# Mutating a minibinder against a Nitrospina DsbD domain protein

Target, a Nitrospina protein containing the N-terminal domain of the thiol:disulfide interchange protein DsbD: MLCGFKPVQEFLKDRAEQIQIDVHAMAEKDVVQPGETFKIFVVAVPKKGWHFYSMQANGEDPTVATRLKIKQSSFDAVGDWAETPPTLVKDEALGRWVKVHSHRAEFSHTLSVPEDLTTGTHVVQGTLTYRICDNKVCALPQDRPFAFHVIVKAKE

Starting minibinder, 94 residues: QRRRRRRRLTRREKRKARRRFDRLVDRYLREYGPYFPPGSTKDDLLRKADKFIRKVDVNNPESAYDLLVEIFGDKGFLIEFLFEIAYEVHAVAQ

Backbone model:
Amino acid sequence: MLCGFKPVQEFLKDRAEQIQIDVHAMAEKDVVQPGETFKIFVVAVPKKGWHFYSMQANGEDPTVATRLKIKQSSFDAVGDWAETPPTLVKDEALGRWVKVHSHRAEFSHTLSVPEDLTTGTHVVQGTLTYRICDNKVCALPQDRPFAFHVIVKAKE
Amino acid sequence: QRRRRRRRLTRREKRKARRRFDRLVDRYLREYGPYFPPGSTKDDLLRKADKFIRKVDVNNPESAYDLLVEIFGDKGFLIEFLFEIAYEVHAVAQ
Repeated sequence: MLCGFKPVQEFLKDRAEQIQIDVHAMAEKDVVQPGETFKIFVVAVPKKGWHFYSMQANGEDPTVATRLKIKQSSFDAVGDWAETPPTLVKDEALGRWVKVHSHRAEFSHTLSVPEDLTTGTHVVQGTLTYRICDNKVCALPQDRPFAFHVIVKAKE
Repeated sequence: QRRRRRRRLTRREKRKARRRFDRLVDRYLREYGPYFPPGSTKDDLLRKADKFIRKVDVNNPESAYDLLVEIFGDKGFLIEFLFEIAYEVHAVAQ
């Protein structure tokens, strides 16, 4: 039989993409200068019919709260991450209420430009960790990398 | 116009699948036990996997996945585990 394992692989690959969220990151402005603070945003969009846990969800088993971690950056972090207000839903498997995002969610953070930072392009890299479910199944926790860059100009 | 022929597992293929499931379930419970629905046991998981191999049409991946979700997908079941069950079954079926 010529059609065996490969069609199963392709079909399950398509299903596996449904648990992927779209993640995009950006700064509030393209150009900054030393001593300035500025906001960054990470936008996460689940596929229709899927929801992922908020940063405020129970971080215990089997819920895993969304986490954002800056991995490489020339900028200093200021304060905590903020998120789009989540929706409260009943999790029938756990028998309790959990906080989730079923639609586009925006996570924001404030960065500060060190006074001695060199001019030019500076890249920020990080990871969004999430757990996603539909009405029947849940995925294991997943990581999505994000990155963006900002131009640092000379202080006026 | 001609539909694909339905293909069930043979007795020999089912025995191979059951051995693979035993190892798979041990590994998943050890590695990912907290992510399974509360009260999931090895015996229950193997019983459900056995239901699947008795009914699966190995020539129709979509119906195979739908059957897995029907059998396992009550109350937040791990989708990655379902993928592994499907892969093991199709591996033994050639």

The site combined a helical, largely nonpolar target surface (Val8, Phe11, Leu12, Arg15, Ala16, Ile19) with the target loop from Lys136 to Pro141, flanked by Arg131 and Gln142. Binder helices 3 and 4 covered the helical surface, binder residues 76 to 80 ran along the loop, and helix 1 rested on the loop's far end.

All structures and binding changes here were predicted by computation, not observed in experiments. Each step mutated the best design so far, the incumbent, and was compared with it.

## Step 1: V69I/F77L

The V69I/F77L mutant was classified as neutral for predicted affinity. In binder helix 3, Ile69 packed against target Lys136 as valine had. In the binder loop, Leu77 kept the backbone hydrogen bond to target Cys138 but lost the one to Lys136, and binder His90 left target Phe5. Neither conservative mutation was retained.

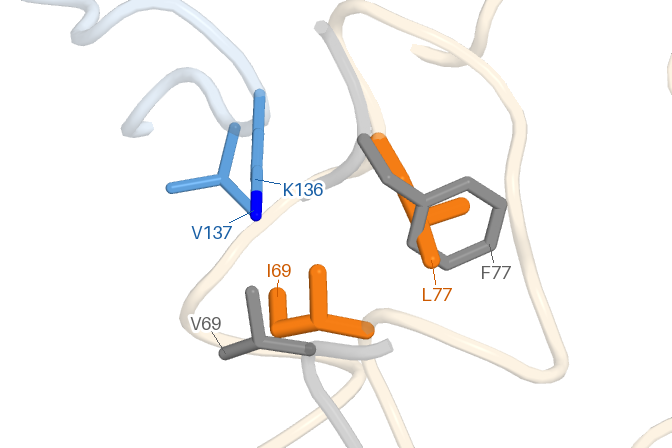
V69I and F77L beside target Lys136 and Val137, with old side chains in gray, new ones in orange and target residues in blue. Throughout, dashed lines are the polar contacts of just the one model drawn; only those that persist from model to model count as bonds in the text.

## Step 2: Y65F

With Y65F, the binder's affinity was predicted to hold steady. Tyr65, in helix 3, lay against target Phe11 and Arg15; phenylalanine kept both and also reached Leu12. The hydroxyl therefore appeared dispensable, but the incumbent stayed.

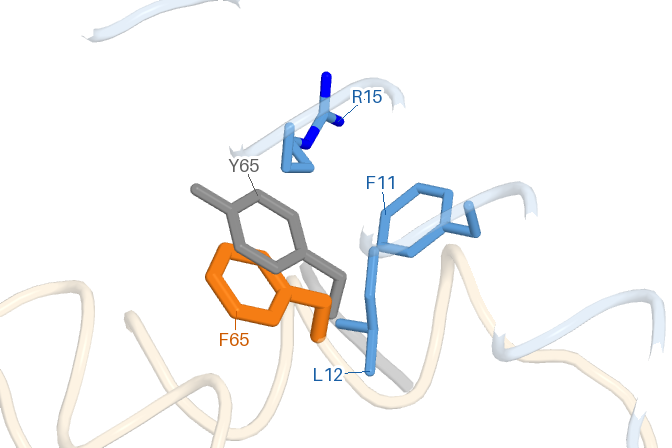
Y65F with target Phe11, Leu12 and Arg15.

## Step 3: K75L/E80Q

There was reason to expect much weaker binding from K75L/E80Q. Binder Lys75, in the loop, had only grazed target Ala93 and Lys136. Binder Glu80, in helix 4, had packed against target Ala139 and Leu140 and hydrogen-bonded to Gln142 and the Leu140 backbone. The mutant could not be placed confidently on the target, leaving no new contacts to inspect. Both mutations removed a charge, neither could be blamed alone, and the pair was dropped.

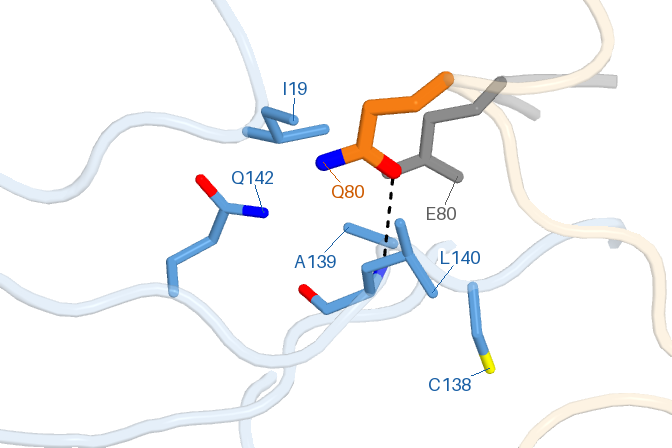
E80Q with target Ile19, Cys138, Ala139, Leu140 and Gln142.

## Step 4: I79E/E80I

I79E/E80I was classified as strongly affinity-reducing in the prediction. Again, no reliable bound structure emerged. Binder Ile79 had sat among target Ile19, Val137 and Ala139, with a backbone hydrogen bond to Cys138. The swap plausibly put a charge into that greasy patch while removing the polar group at binder position 80, though the two effects were not separated. It was discarded.

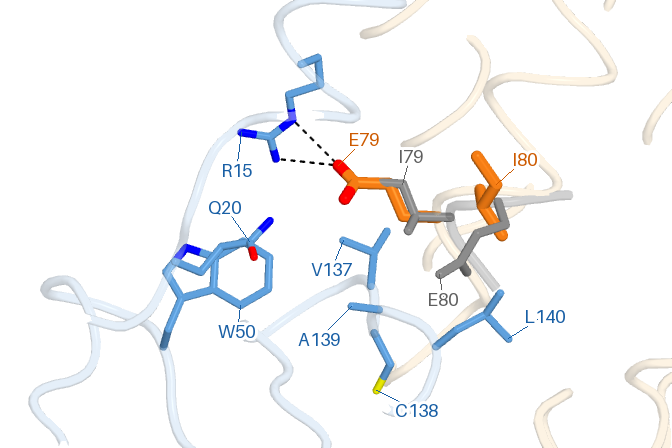
I79E/E80I with target residues including Val137, Cys138, Ala139 and Leu140.

## Step 5: Y32N/E80D

A binder carrying Y32N/E80D was predicted to lose affinity. In helix 1, Asn32 still touched target Leu140, as tyrosine had. Binder Asp80 preserved the packing and the bond to the target's Leu140 backbone but lost the bond to Gln142, presumably because it was a methylene shorter. Binder Tyr87 also left target Phe5. The smaller side chain at 32 may have shared the cost, and neither mutation was kept.

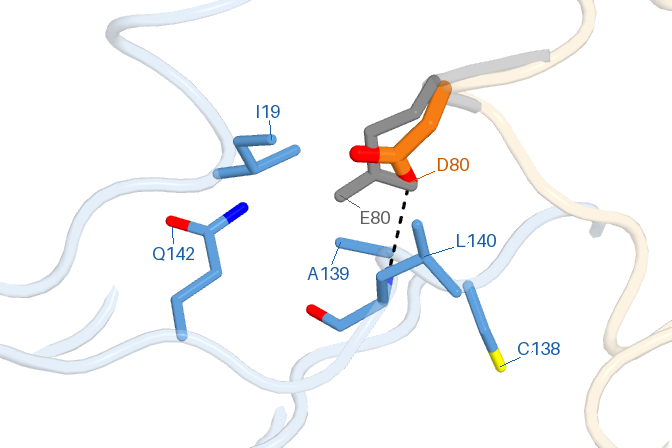
E80D with target Ile19, Cys138, Ala139, Leu140 and Gln142.

## Step 6: F77M

F77M was expected to strengthen binding, and the mutant became the incumbent. The contacts did not explain the gain: binder Met77 kept the backbone hydrogen bond to target Cys138 and lost the one to Lys136, just as Leu77 had in the neutral pair of step 1.

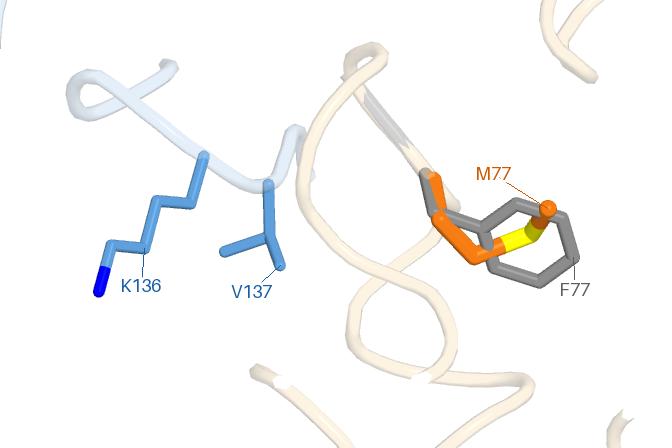
F77M beside target Lys136 and Val137.

## Step 7: K75L

K75L, this time alone, was classified as reducing predicted affinity. Where the binder's lysine had brushed target Ala93 and Lys136, leucine packed against both and against Glu92. The added contact brought no benefit, perhaps because a hydrophobic side chain suited this charged neighborhood poorly. Lys75 stayed.

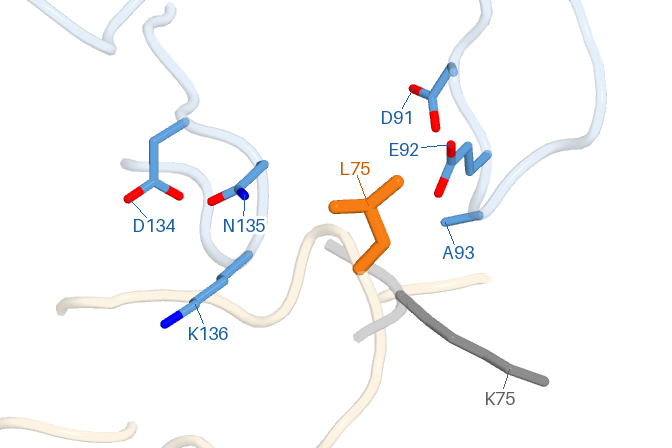
K75L with target Asp91, Glu92, Ala93, Asp134, Asn135 and Lys136.

## Step 8: L82F

Adding L82F left the modelled affinity about where it was. In binder helix 4, the larger ring turned a glancing contact with target Val137 into proper packing, and binder Tyr65 gained a hydrogen bond to target Arg15. Neither was enough to displace the incumbent.

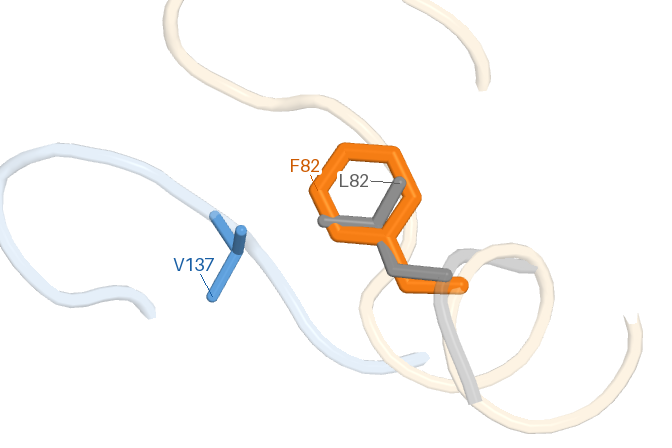
L82F beside target Val137.

## Step 9: L78P

L78P was expected to make binding neither stronger nor weaker. Proline in the binder loop packed on target Leu140, as leucine had. Binder Gly76 traded its backbone bond with target Lys136 for one with Arg131, while binder Pro38 and Tyr87 picked up target Leu94 and Leu12, respectively. The loop seemed to tolerate the rigid residue, but it was not carried forward.

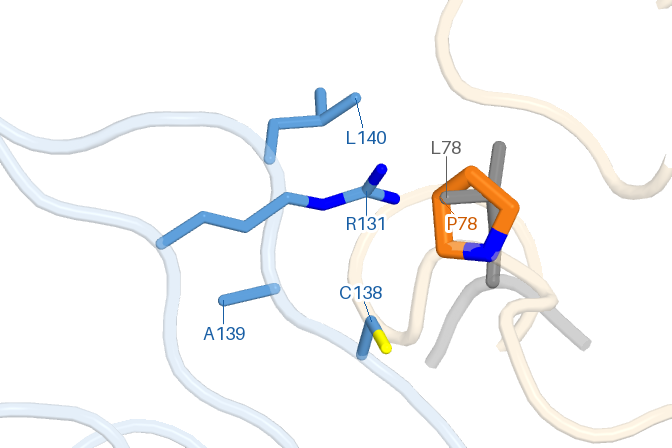
L78P with target Arg131, Cys138, Ala139 and Leu140.

## Step 10: E80G

The prediction classified E80G as affinity-reducing. Binder Gly80 made no stable contact with the target, giving up the packing on Ala139 and Leu140 and the hydrogen bonds to Leu140 and Gln142. This single mutation showed that glutamate mattered in its own right, although glycine may also have loosened helix 4. Glu80 was kept.

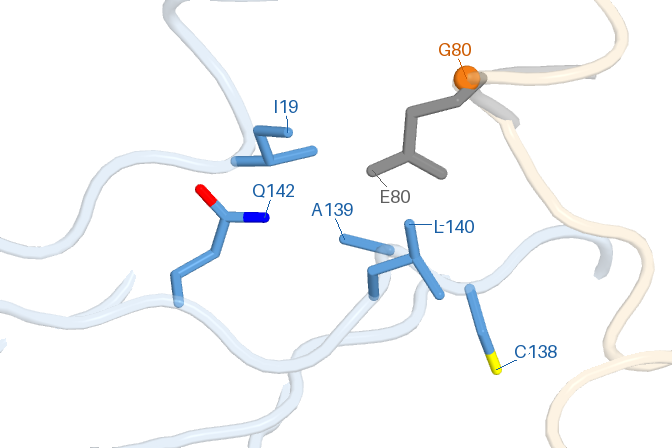
E80G with target Ile19, Cys138, Ala139, Leu140 and Gln142.

## Step 11: Y87Q

With Y87Q, affinity was predicted to remain about level. In the incumbent, binder Tyr87 of helix 4 only skimmed target Gln9; glutamine lay against Leu12 instead. An aromatic ring seemed unnecessary here, but the mutation was not adopted.

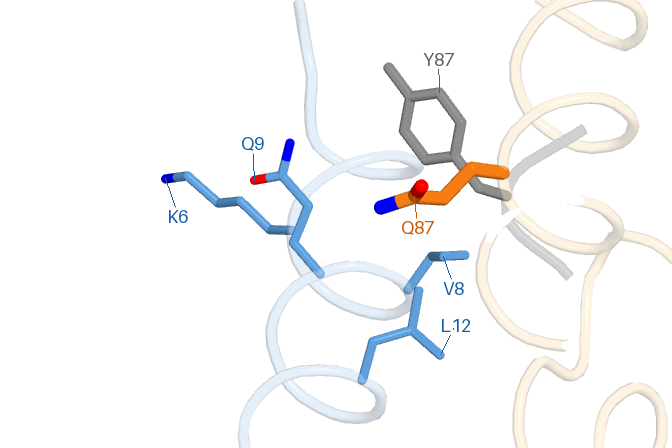
Y87Q with target Lys6, Val8, Gln9 and Leu12.

## Step 12: G76R/A86L

There was reason to expect stronger binding from G76R/A86L, which became the incumbent. Binder Gly76 had offered only a backbone hydrogen bond to target Lys136. Arginine kept it and added a salt bridge to target Asp91, a hydrogen bond to Tyr53, and packing on Ala93 and Cys138. In helix 4, binder Ala86 had scarcely reached target Leu12, whereas leucine packed against Val8, Phe11 and Leu12.

Each looked well matched, a long cation reaching an acid and a hydrophobe filling a nonpolar gap. Neither was tested alone, so the credit belonged to the pair.

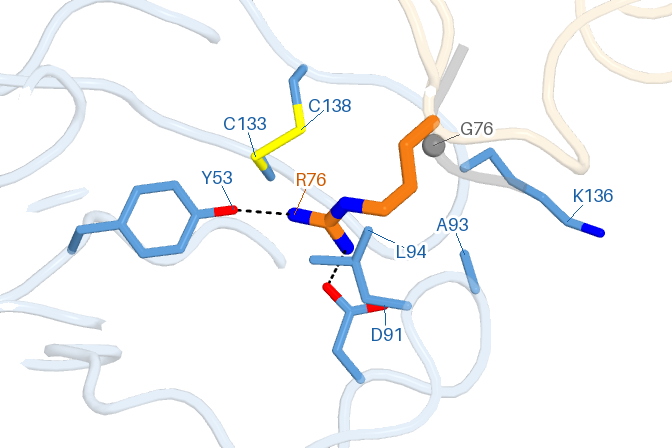
G76R with target residues including Tyr53, Asp91, Ala93, Lys136 and Cys138.

## Step 13: R4G/P61A

R4G/P61A fell in the neutral class for predicted affinity. Near the binder's N-terminus, glycine lost the faint contact of Arg4 with target Leu2. In binder helix 3, Ala61 kept proline's packing on target Val8 and Phe11 but lost Pro7. The lost contacts appeared peripheral, and the incumbent stood.

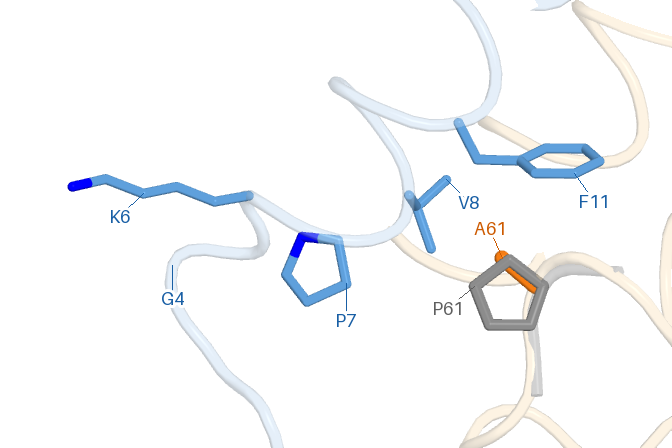
P61A with target Gly4, Lys6, Pro7, Val8 and Phe11.

## Step 14: R2L

For a binder carrying R2L, the computed affinity was essentially unchanged. Neither residue at this N-terminal position engaged the target consistently, which probably explained the indifference. Binder Arg76 gained a hydrogen bond to the backbone of target Asp134, but the mutation was not kept.

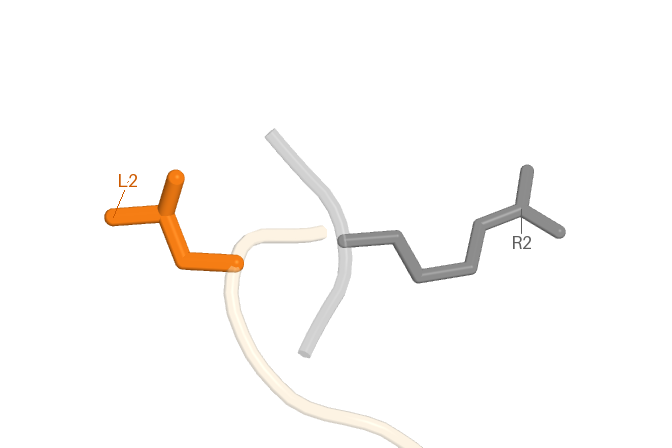
R2L, with the old binder laid onto the new pose and no target residue close enough to draw.

## Step 15: Y35M/I79L

Binding was expected to stay much the same with Y35M/I79L. In binder helix 1, Met35 reproduced tyrosine's backbone hydrogen bond to target Arg131 and its packing on Arg131, Leu140 and Pro141. Binder Leu79 kept target Ile19, Val137 and the backbone bond to Cys138, but no longer packed on Cys138 or Ala139. Binder Met77 regained the backbone bond to target Lys136. These hydrophobic replacements seemed acceptable together, but were not retained.

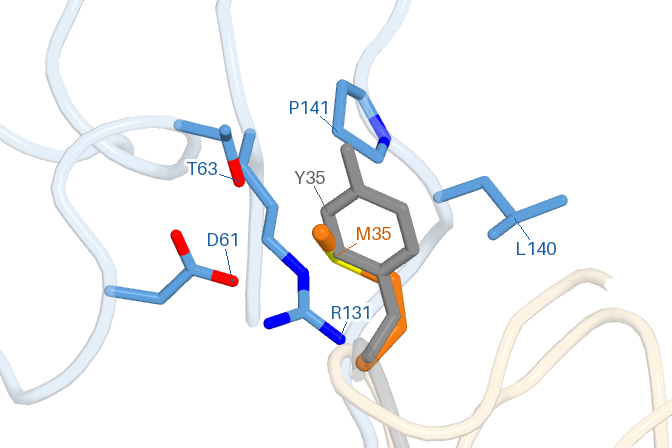
Y35M with target Asp61, Thr63, Arg131, Leu140 and Pro141.

## Step 16: E80L

E80L was classified as lowering predicted affinity and was rejected. Binder Leu80 made only marginal contact with target Leu140, losing Ala139 and the hydrogen bonds to the Leu140 backbone and Gln142. Nonpolar bulk apparently could not replace a carboxylate that reached those partners.

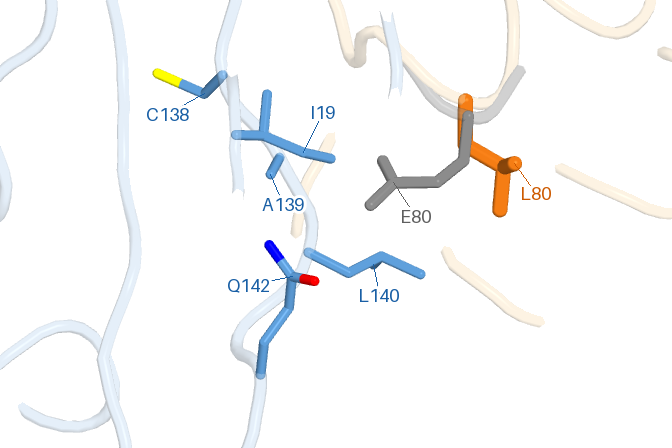
E80L with target Ile19, Cys138, Ala139, Leu140 and Gln142.

## The final design

The best design carried G76R/F77M/A86L, from steps 6 and 12. It was predicted to bind far better than the start, with a confidently modelled interface.

Final sequence: QRRRRRRRLTRREKRKARRRFDRLVDRYLREYGPYFPPGSTKDDLLRKADKFIRKVDVNNPESAYDLLVEIFGDKRMLIEFLFEILYEVHAVAQ

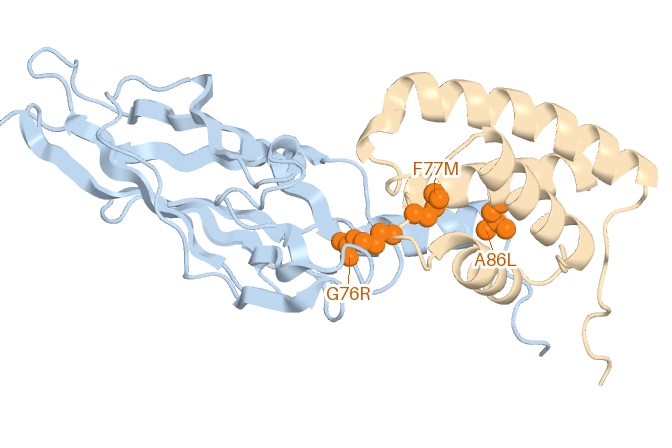
The whole final complex, with the target in pale blue, the binder in pale orange and side chains that differ from the start as orange spheres.

## What the predictions favor against this target

The predictions favored a binder that pairs its backbone with target Lys136 and Cys138, through positions 76, 77 and 79, and supports that pairing with well-matched side chains. Glutamate at binder position 80, bonding to target Leu140 and Gln142, was the clearest preference: every variant replacing it fared worse, although only glycine and leucine were tested alone. Methionine was preferred at 77, for unclear reasons. Arginine at 76, facing target Asp91 and Tyr53, was favored together with leucine at 86, facing Val8, Phe11 and Leu12.

The surrounding interface was mostly nonpolar. Binder position 79 accepted isoleucine or leucine against target Ile19 and Val137. Binder Pro61, an aromatic at 65 and the untested Phe83 covered the target's helical surface, while binder Tyr32, Tyr35 and Leu78 lay against target Leu140. The replacements tried at binder positions 35, 61, 65, 69, 78, 82 and 87, and near the N-terminus, made little predicted difference, some of them tested only in pairs.

The predictions argued against shortening or neutralizing binder Glu80, against leucine in place of Lys75 and, less certainly, against a charge at 79. Extra packing alone, as at 65, 75 and 82, did not guarantee better predicted binding.